Scientist: The binder covers a helical surface of the target, where leucines and other nonpolar side chains lie among charged residues, many of them arginines. The target is a transcription factor zinc-finger domain-containing protein from Rhodobacterales, and the binder is a 70-residue minibinder.

Target sequence: MIKCPSCAKVNKPAKRVDFTGAKQICPYCKFIWTEPSLALKKHRETRYSRLFDLHELLRERQYKNLENKFNKRVITAQKYSDEIAKLESRDENIEFALETVYAKSI

Starting binder: QTLLERAERERDRTQRRFASVMRRMIRRFDAADEDDEDAIEAAMRDYRILQSLARRLRSIHRLIDELLAQ

The predicted pose of the binder on its target:
């Protein structure tokens, strides 16, 4: 729910009027404005979701590559275990950065 | 300038670089066709840079927390 800054009537957010999704047109008085809460929140949520999707995909590829090396006997069980621990530490670091930079830095 | 102020500036610089590399990684991946292995490799290189920046960022936050606890 958003309020028109010109006529003060409360409305549901309009469909995307521009590429940001934050531009609004009042259905009553036709006043046009940029709704700051939609621009900032939606933009952050979309990038955050996309970045998590890519993180999950790319880390899975790293784990699969490591598993393949172990299955083909290119590395020992000890080396495999050591490399898994490194990947887990990197996952923790990335998730920390995502939370501090994009989800919780405001 | 204090050690805390230096750490805070380095945190801000690292955050800006993390965001820039992240945007580049997303652009490269989203522009690529499904079978474009060169684009996937470029995204993986950016991902490794992000992992390094994330480790540095976590270390800087620990330092800032320690300095604030004094």
């Amino acid at each position: 729910m958003i309020k028109c800054p010109s006529c003060a009537k409360v409305n549901k957010p309009a469909k995307r009027v521009d590429f940001t999704g934050a531009k609004q047109i009042c259905p009553y008085c036709k006043f046009i404005w940029t709704e700051p809460s939609l621009a900032l929140k939606k933009h952050r949520e979309t990038r955050y979701s996309r970045l998590f999707d890519l993180h999950e995909l790319l880390r899975e590829r790293q784990y699969k590559n490591l598993e393949n090396k172990f299955n083909k006997r290119v590395i020992t069980a000890q080396k495999y275990s050591d490399e898994i621990a490194k990947l887990e530490s990197r996952d923790e670091n990335i998730e920390f950065a995502l939370e501090t930079v994009y989800a919780k830095s405001i | 300038q204090t050690l805390l102020e230096r750490a805070e500036r380095e945190r801000d610089r690292t955050q800006r670089r993390f965001a820039s590399v992240m945007r580049r990684m997303i652009r490269r991946f989203d522009a690529a066709d499904e079978d474009d292995e060169d684009a996937i490799e470029a995204a993986m290189r950016d991902y490794r840079i992000l992992q390094s920046l994330a480790r540095r960022l976590r270390s800087i936050h620990r330092l800032i927390d320690e300095l604030l606890a004094q």

How do the two fit together?

Colleague: The structures and binding effects here are all computed rather than measured. The binder's first helix lays F18, M22, M25, I26 and F29 across a patch that includes the target's L51, L54, L57 and L98. Its second helix runs from the target's R61 past I94 to F96. Each variant is built on the running best, initially this starting design, and its changes are kept only if it is predicted to do better.

Scientist: What happens with M25F+F29Y, in the first helix?

Colleague: Predicted affinity is lower. Both original residues touch the target's L54, and the binder's F29 also reaches L57. The variant cannot be placed reliably, so its contacts offer no explanation. Extra bulk may crowd this patch, but neither change is tested alone.

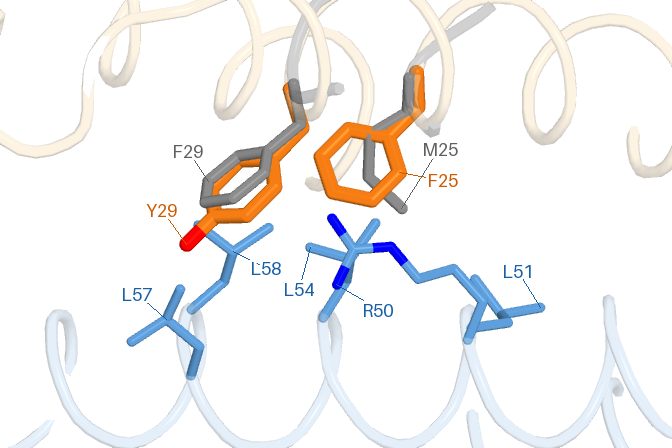
M25F+F29Y overlaid on the earlier pose, with old side chains gray, new ones orange, and target residues, including L54 and L57, blue. Only one of the repeated predictions is pictured each time, with dashes for its possible hydrogen bonds; the discussion ignores those that don't recur across predictions.

Scientist: And A54N, in the second helix?

Colleague: That variant is predicted to bind far more weakly. The alanine's methyl group nestles against the target's N93 and I94, while no dependable arrangement emerges with asparagine. I infer that the helices approach too closely here to admit a larger, polar side chain.

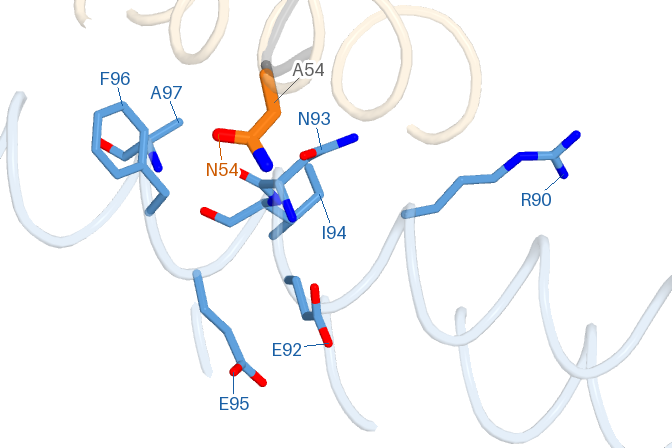
A54N overlaid on the earlier pose, beside the target's N93, I94 and A97.

Scientist: What about I40Q+A54I?

Colleague: The pair is predicted to be very damaging. The binder's I40 originally leans on the target's R61, and the variant's placement is uncertain. Branched isoleucine could overfill the alanine's space despite being nonpolar, although the glutamine may share the blame.

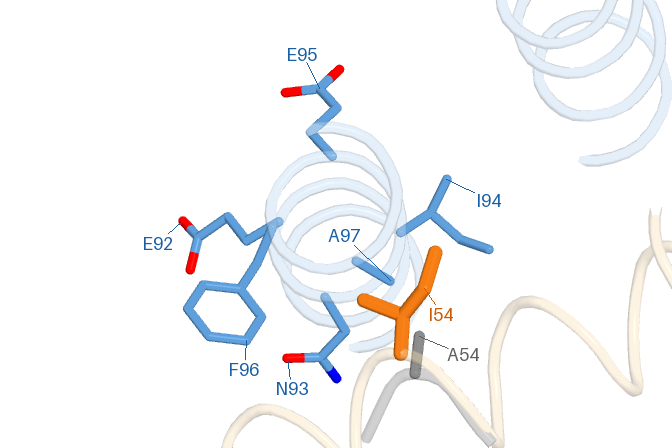
A54I superimposed on the earlier pose, near the target's N93, I94 and F96.

Scientist: How does I26L fare, in the first helix?

Colleague: It is predicted to bind more tightly and becomes the running best. Isoleucine touches the target's R50 and L54, whereas leucine lies against R47, R50 and L51. The binder's A43 also gains contact with the target's L58. Moving the branch one carbon outward probably gives a better fit against L51 and the nonpolar stems of the target's arginines.

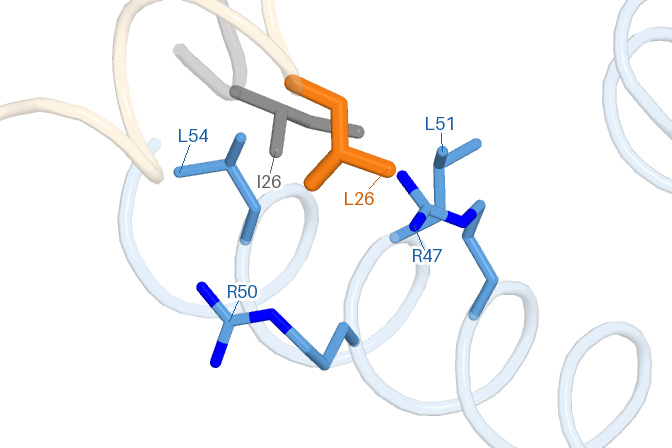
I26L among the target's R47, R50, L51 and L54.

Scientist: What does F18Q+I40A do, with a change in each helix?

Colleague: Predicted affinity is much lower. In the running best, F18 sits among the target's I94, A97, L98 and V101, a nonpolar cluster that glutamine seems ill suited to fill. Alanine also shortens the side chain facing the target's R61. With no trustworthy structure for the variant, either loss could matter.

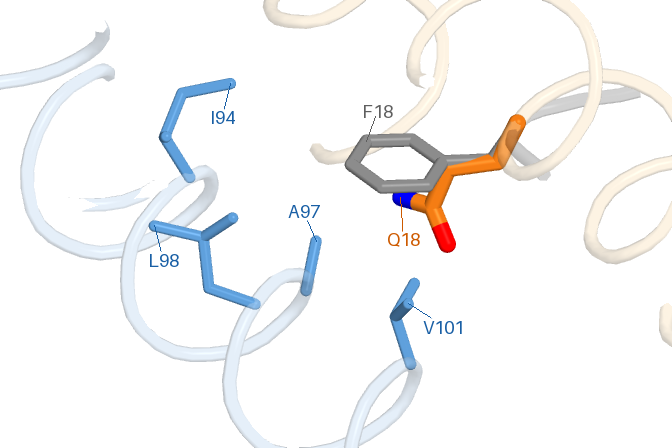
F18Q with the target's I94, A97, L98 and V101.

Scientist: And L26Q+R58V?

Colleague: This one is predicted to bind more weakly. Of the leucine's target partners, glutamine retains only L51. In the second helix, valine still touches the target's N93 and F96, but it lacks the arginine's salt bridge to E92 and hydrogen bond to N93. The cost could come from either site.

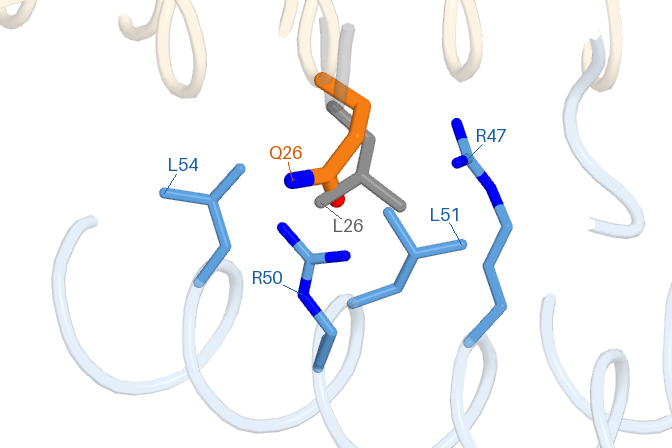
L26Q beside the target's R47, R50 and L51.

Scientist: What comes of A54K+R58H?

Colleague: Predicted affinity is far lower. The binder is modelled in a different position, where the new residues merely graze the target's P5 and A8, and their former contacts around N93 are gone. A long, charged lysine may not fit where alanine does, though its effect cannot be separated from the histidine's.

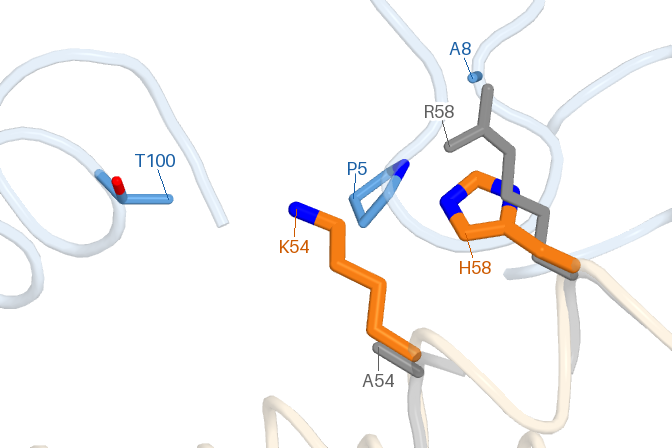
A54K+R58H with the old binder overlaid on the new pose, showing the target's P5, A8 and T100.

Scientist: How about F29L+L57Y?

Colleague: Together they are predicted to be strongly damaging. Leucine at binder position 29 keeps the target's L54 but loses its L57. On the second helix, the new tyrosine extends that position's reach from the target's A97 to F96, T100 and V101 as well. Meanwhile the binder's F18, A43 and Y47 lose touch with the target's V101, L58 and R59, respectively. The added local contact may come at the expense of the wider fit.

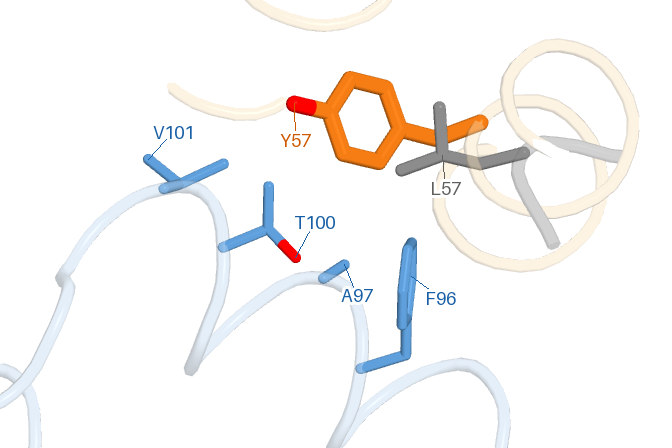
L57Y with the target's F96, A97, T100 and V101.

Scientist: What is the prediction for F29Y+D30E?

Colleague: Predicted affinity is higher, and both changes enter the running best. Tyrosine preserves the ring's contacts with the target's L54 and L57. Glutamate keeps the salt bridge to the target's R50 and, being a carbon longer, also rests against that residue. This extra reach is a plausible benefit, but the tyrosine could contribute too.

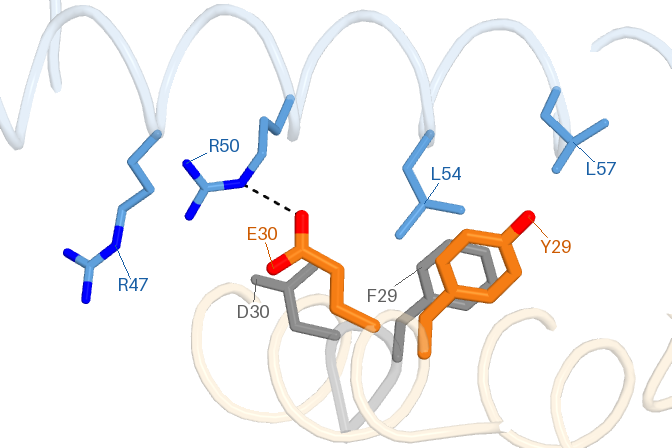
F29Y+D30E beside the target's R50, L54 and L57.

Scientist: And R23F+R55A, one in each helix?

Colleague: The pair is predicted to be advantageous and is carried forward. The binder's R23 only brushes the target's R47, another positive residue, whereas phenylalanine settles against R47, Y102 and S105. Binder position 55 hardly meets the target's N93 before or after, and the binder's L57 leaves the target's A97. Replacing a like charge with a broad ring seems the likelier source of the gain, though it is not isolated here.

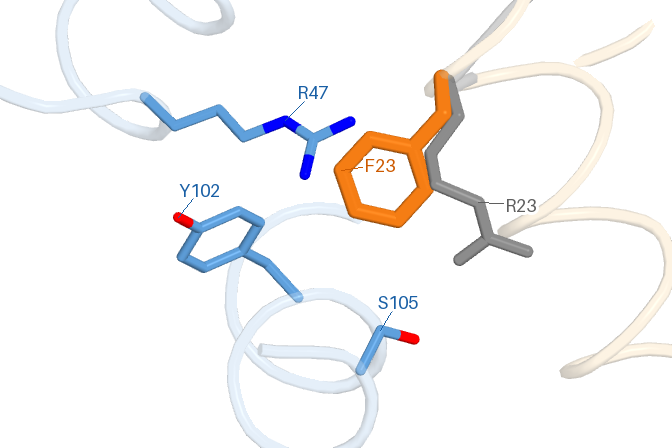
R23F with the old binder overlaid on the new pose, near the target's R47, Y102 and S105.

Scientist: What follows from I40H+Q51R, in the second helix?

Colleague: The variant is predicted to bind much more weakly. Histidine scarcely reaches the target's R61, which supports the isoleucine. At binder position 51, arginine gives up the hydrogen bond to the target's Q62 and, despite touching I94, brings positive charge close to R90. Repulsion may add to losses in the first helix, which no longer meets the target's Y102.

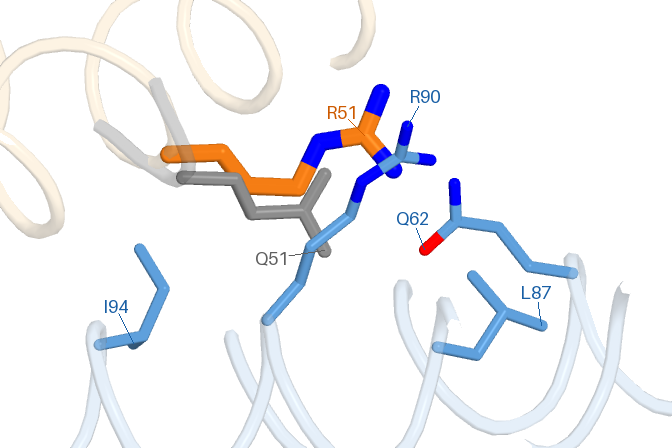
Q51R among the target's Q62, R90 and I94.

Scientist: How does E30D+A43R compare?

Colleague: Its predicted affinity is lower. Aspartate still forms the salt bridge with the target's R50 but no longer lies against it. In the second helix, arginine only skims the target's L58, where alanine sits snugly. The binder's F23 also loses the target's Y102. Both a shorter acid and a charge beside a leucine could loosen the fit.

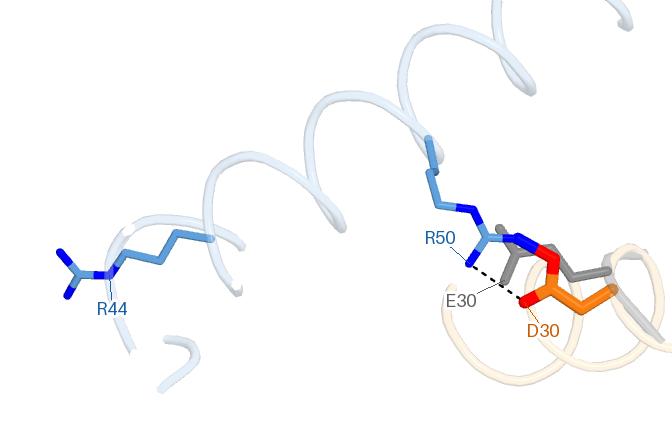
E30D with the target's R44 and R50.

Scientist: What about Q15F+Y47L?

Colleague: That combination is predicted to be severely damaging. The binder's Y47, on the second helix, hydrogen bonds to the target's H55 and spreads across L58, R59, Q62 and I94. Leucine there reaches only L58. On the first helix, phenylalanine touches the target's T100, V101 and K104 but forfeits glutamine's hydrogen bond to K104. I suspect the missing tyrosine matters most, although the pair cannot establish that.

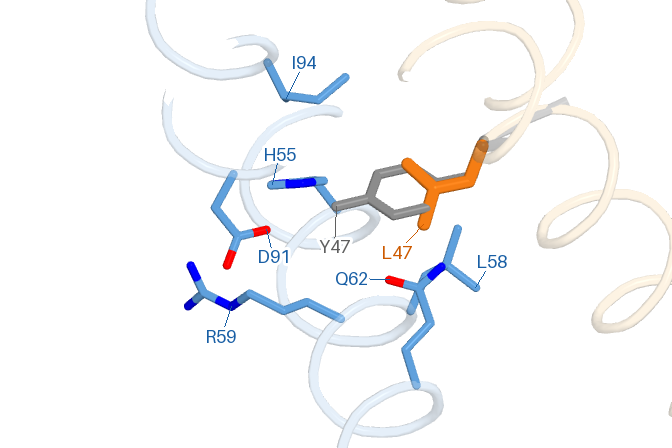
Y47L surrounded by the target's H55, L58, R59, Q62 and I94.

Scientist: And F23Y+L26K?

Colleague: Predicted affinity is much lower. Tyrosine holds none of the phenylalanine's contacts steadily, and lysine keeps the target's L51 while losing R47 and R50. A positive side chain is probably unwelcome beside those arginines, though the added hydroxyl may also interfere. A new salt bridge from the binder's D12 to the target's K104 is not enough to compensate.

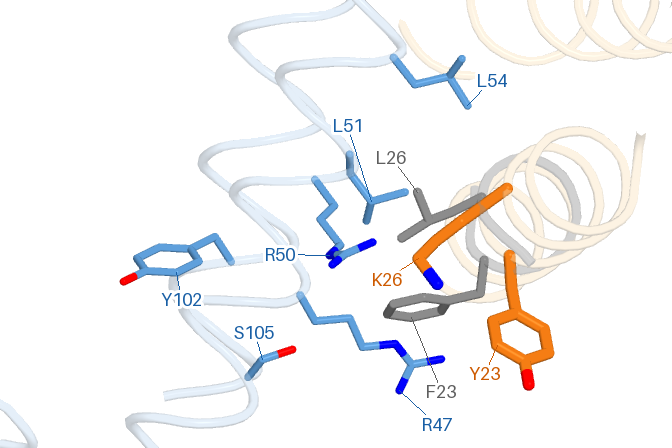
F23Y+L26K near the target's R47, R50, L51 and Y102.

Scientist: What happens with F18D+A54G?

Colleague: It is predicted to bind far more weakly, and no reliable placement emerges. Aspartate would put a charge into the nonpolar cluster around the target's L98, where shedding its water would be costly. Glycine removes the methyl group facing the target's N93 and I94 and may loosen the helix. Both explanations are inferences from the running best.

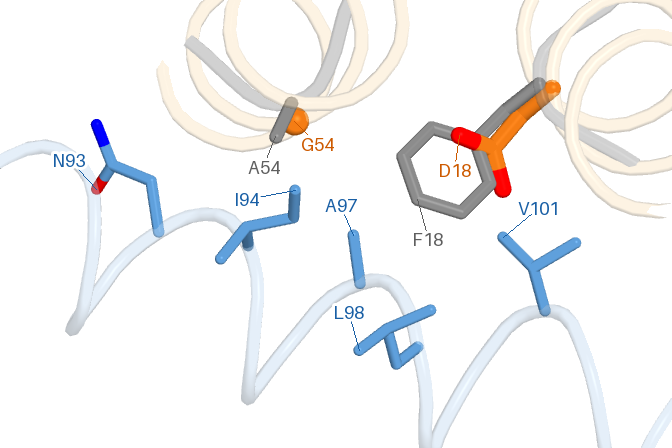
F18D+A54G overlaid on the earlier pose, with the target's N93, I94, L98 and V101.

Scientist: How about L26Q+A54G?

Colleague: Here predicted affinity is lower. Glutamine keeps the target's L51 and forms hydrogen bonds with R47, including its backbone, but loses leucine's close fit against R47 and R50. Glycine leaves the target's I94 and only grazes N93 and A97. The new hydrogen bonds apparently cannot make up for what the pair gives away.

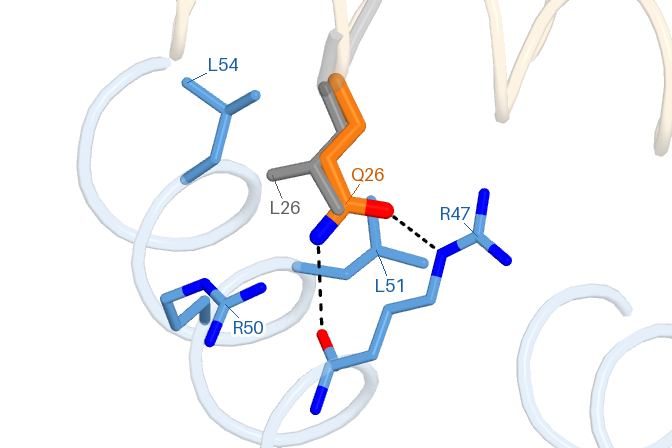
L26Q with the target's R47, R50, L51 and L54.

Scientist: What does E37D+A43L do, early in the second helix?

Colleague: It is predicted to be damaging. Aspartate loses glutamate's salt bridge to the target's R61, presumably because it is too short. Leucine touches the target's L58 as alanine does, but the binder's Y47 loses its close fit against the target's H55, and its M22 and F23 part from the target's Y102. The added bulk might be shifting the helices.

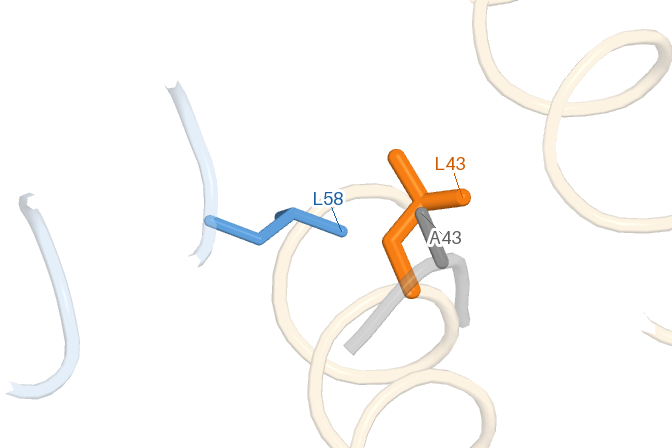
A43L beside the target's L58.

Scientist: And Q15D+E34P?

Colleague: This variant is predicted to bind more tightly, making it the running best. The binder's Q15 touches the target's V101 and hydrogen bonds to K104, and aspartate trades those contacts for a salt bridge with K104. Binder position 34, in the loop, has no lasting target contact either way. The charge pair may help, and so may a loop stiffened by proline.

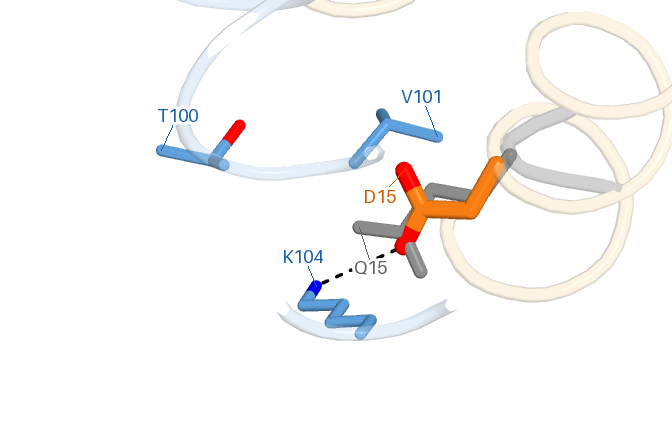
Q15D near the target's T100, V101 and K104.

Scientist: What is the effect of F23T?

Colleague: Predicted affinity is lower. Threonine hydrogen bonds to the target's R47 but gives up the ring's coverage of R47, Y102 and S105, and the binder's M22 loses the target's L98. Since this change comes alone, it suggests that phenylalanine's broad surface is worth more here than a small polar contact.

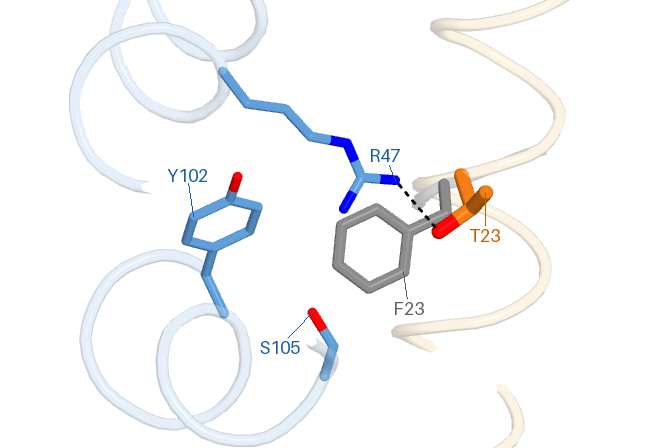
F23T with the target's R47, Y102 and S105.

Scientist: Which design comes out best overall?

Colleague: The one carrying Q15D+R23F+I26L+F29Y+D30E+E34P+R55A. Its predicted affinity is far higher than the starting design's, and its interface is modelled with confidence.

Its sequence is: QTLLERAERERDRTDRRFASVMFRMLRRYEAADPDDEDAIEAAMRDYRILQSLAARLRSIHRLIDELLAQ

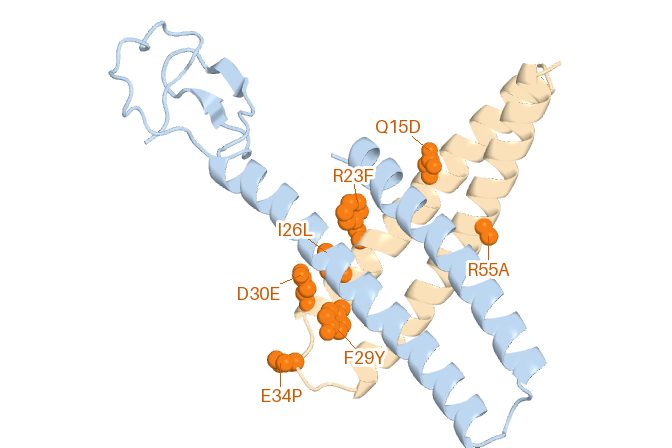
The whole final complex, with the target pale blue, the binder pale orange, and side chains that differ from the start as orange spheres.

Scientist: So what does this target want from a binder?

Colleague: The predictions favor a nonpolar face on the first helix. That means F18 in the cluster around the target's L98, M22 and L26 against the target's L51, F23 spanning the target's R47 and Y102, and an aromatic ring at position 29 over the target's L54 and L57. On the second helix they favor I40 against the target's R61, Y47 and Q51 hydrogen bonding to the target's H55 and Q62, and small alanines at 43 and 54. Around this core they favor acids of suitable reach, with the binder's D15, E30 and E37 meeting the target's K104, R50 and R61.

They argue against polar replacements at binder positions 18, 23 and 26, positive charges beside the target's arginines, a smaller side chain at 47, and either added bulk or glycine at 54. The evidence is most direct at positions 23, 26 and 54, where single changes are compared. The other preferences rest on paired changes and modelled contacts.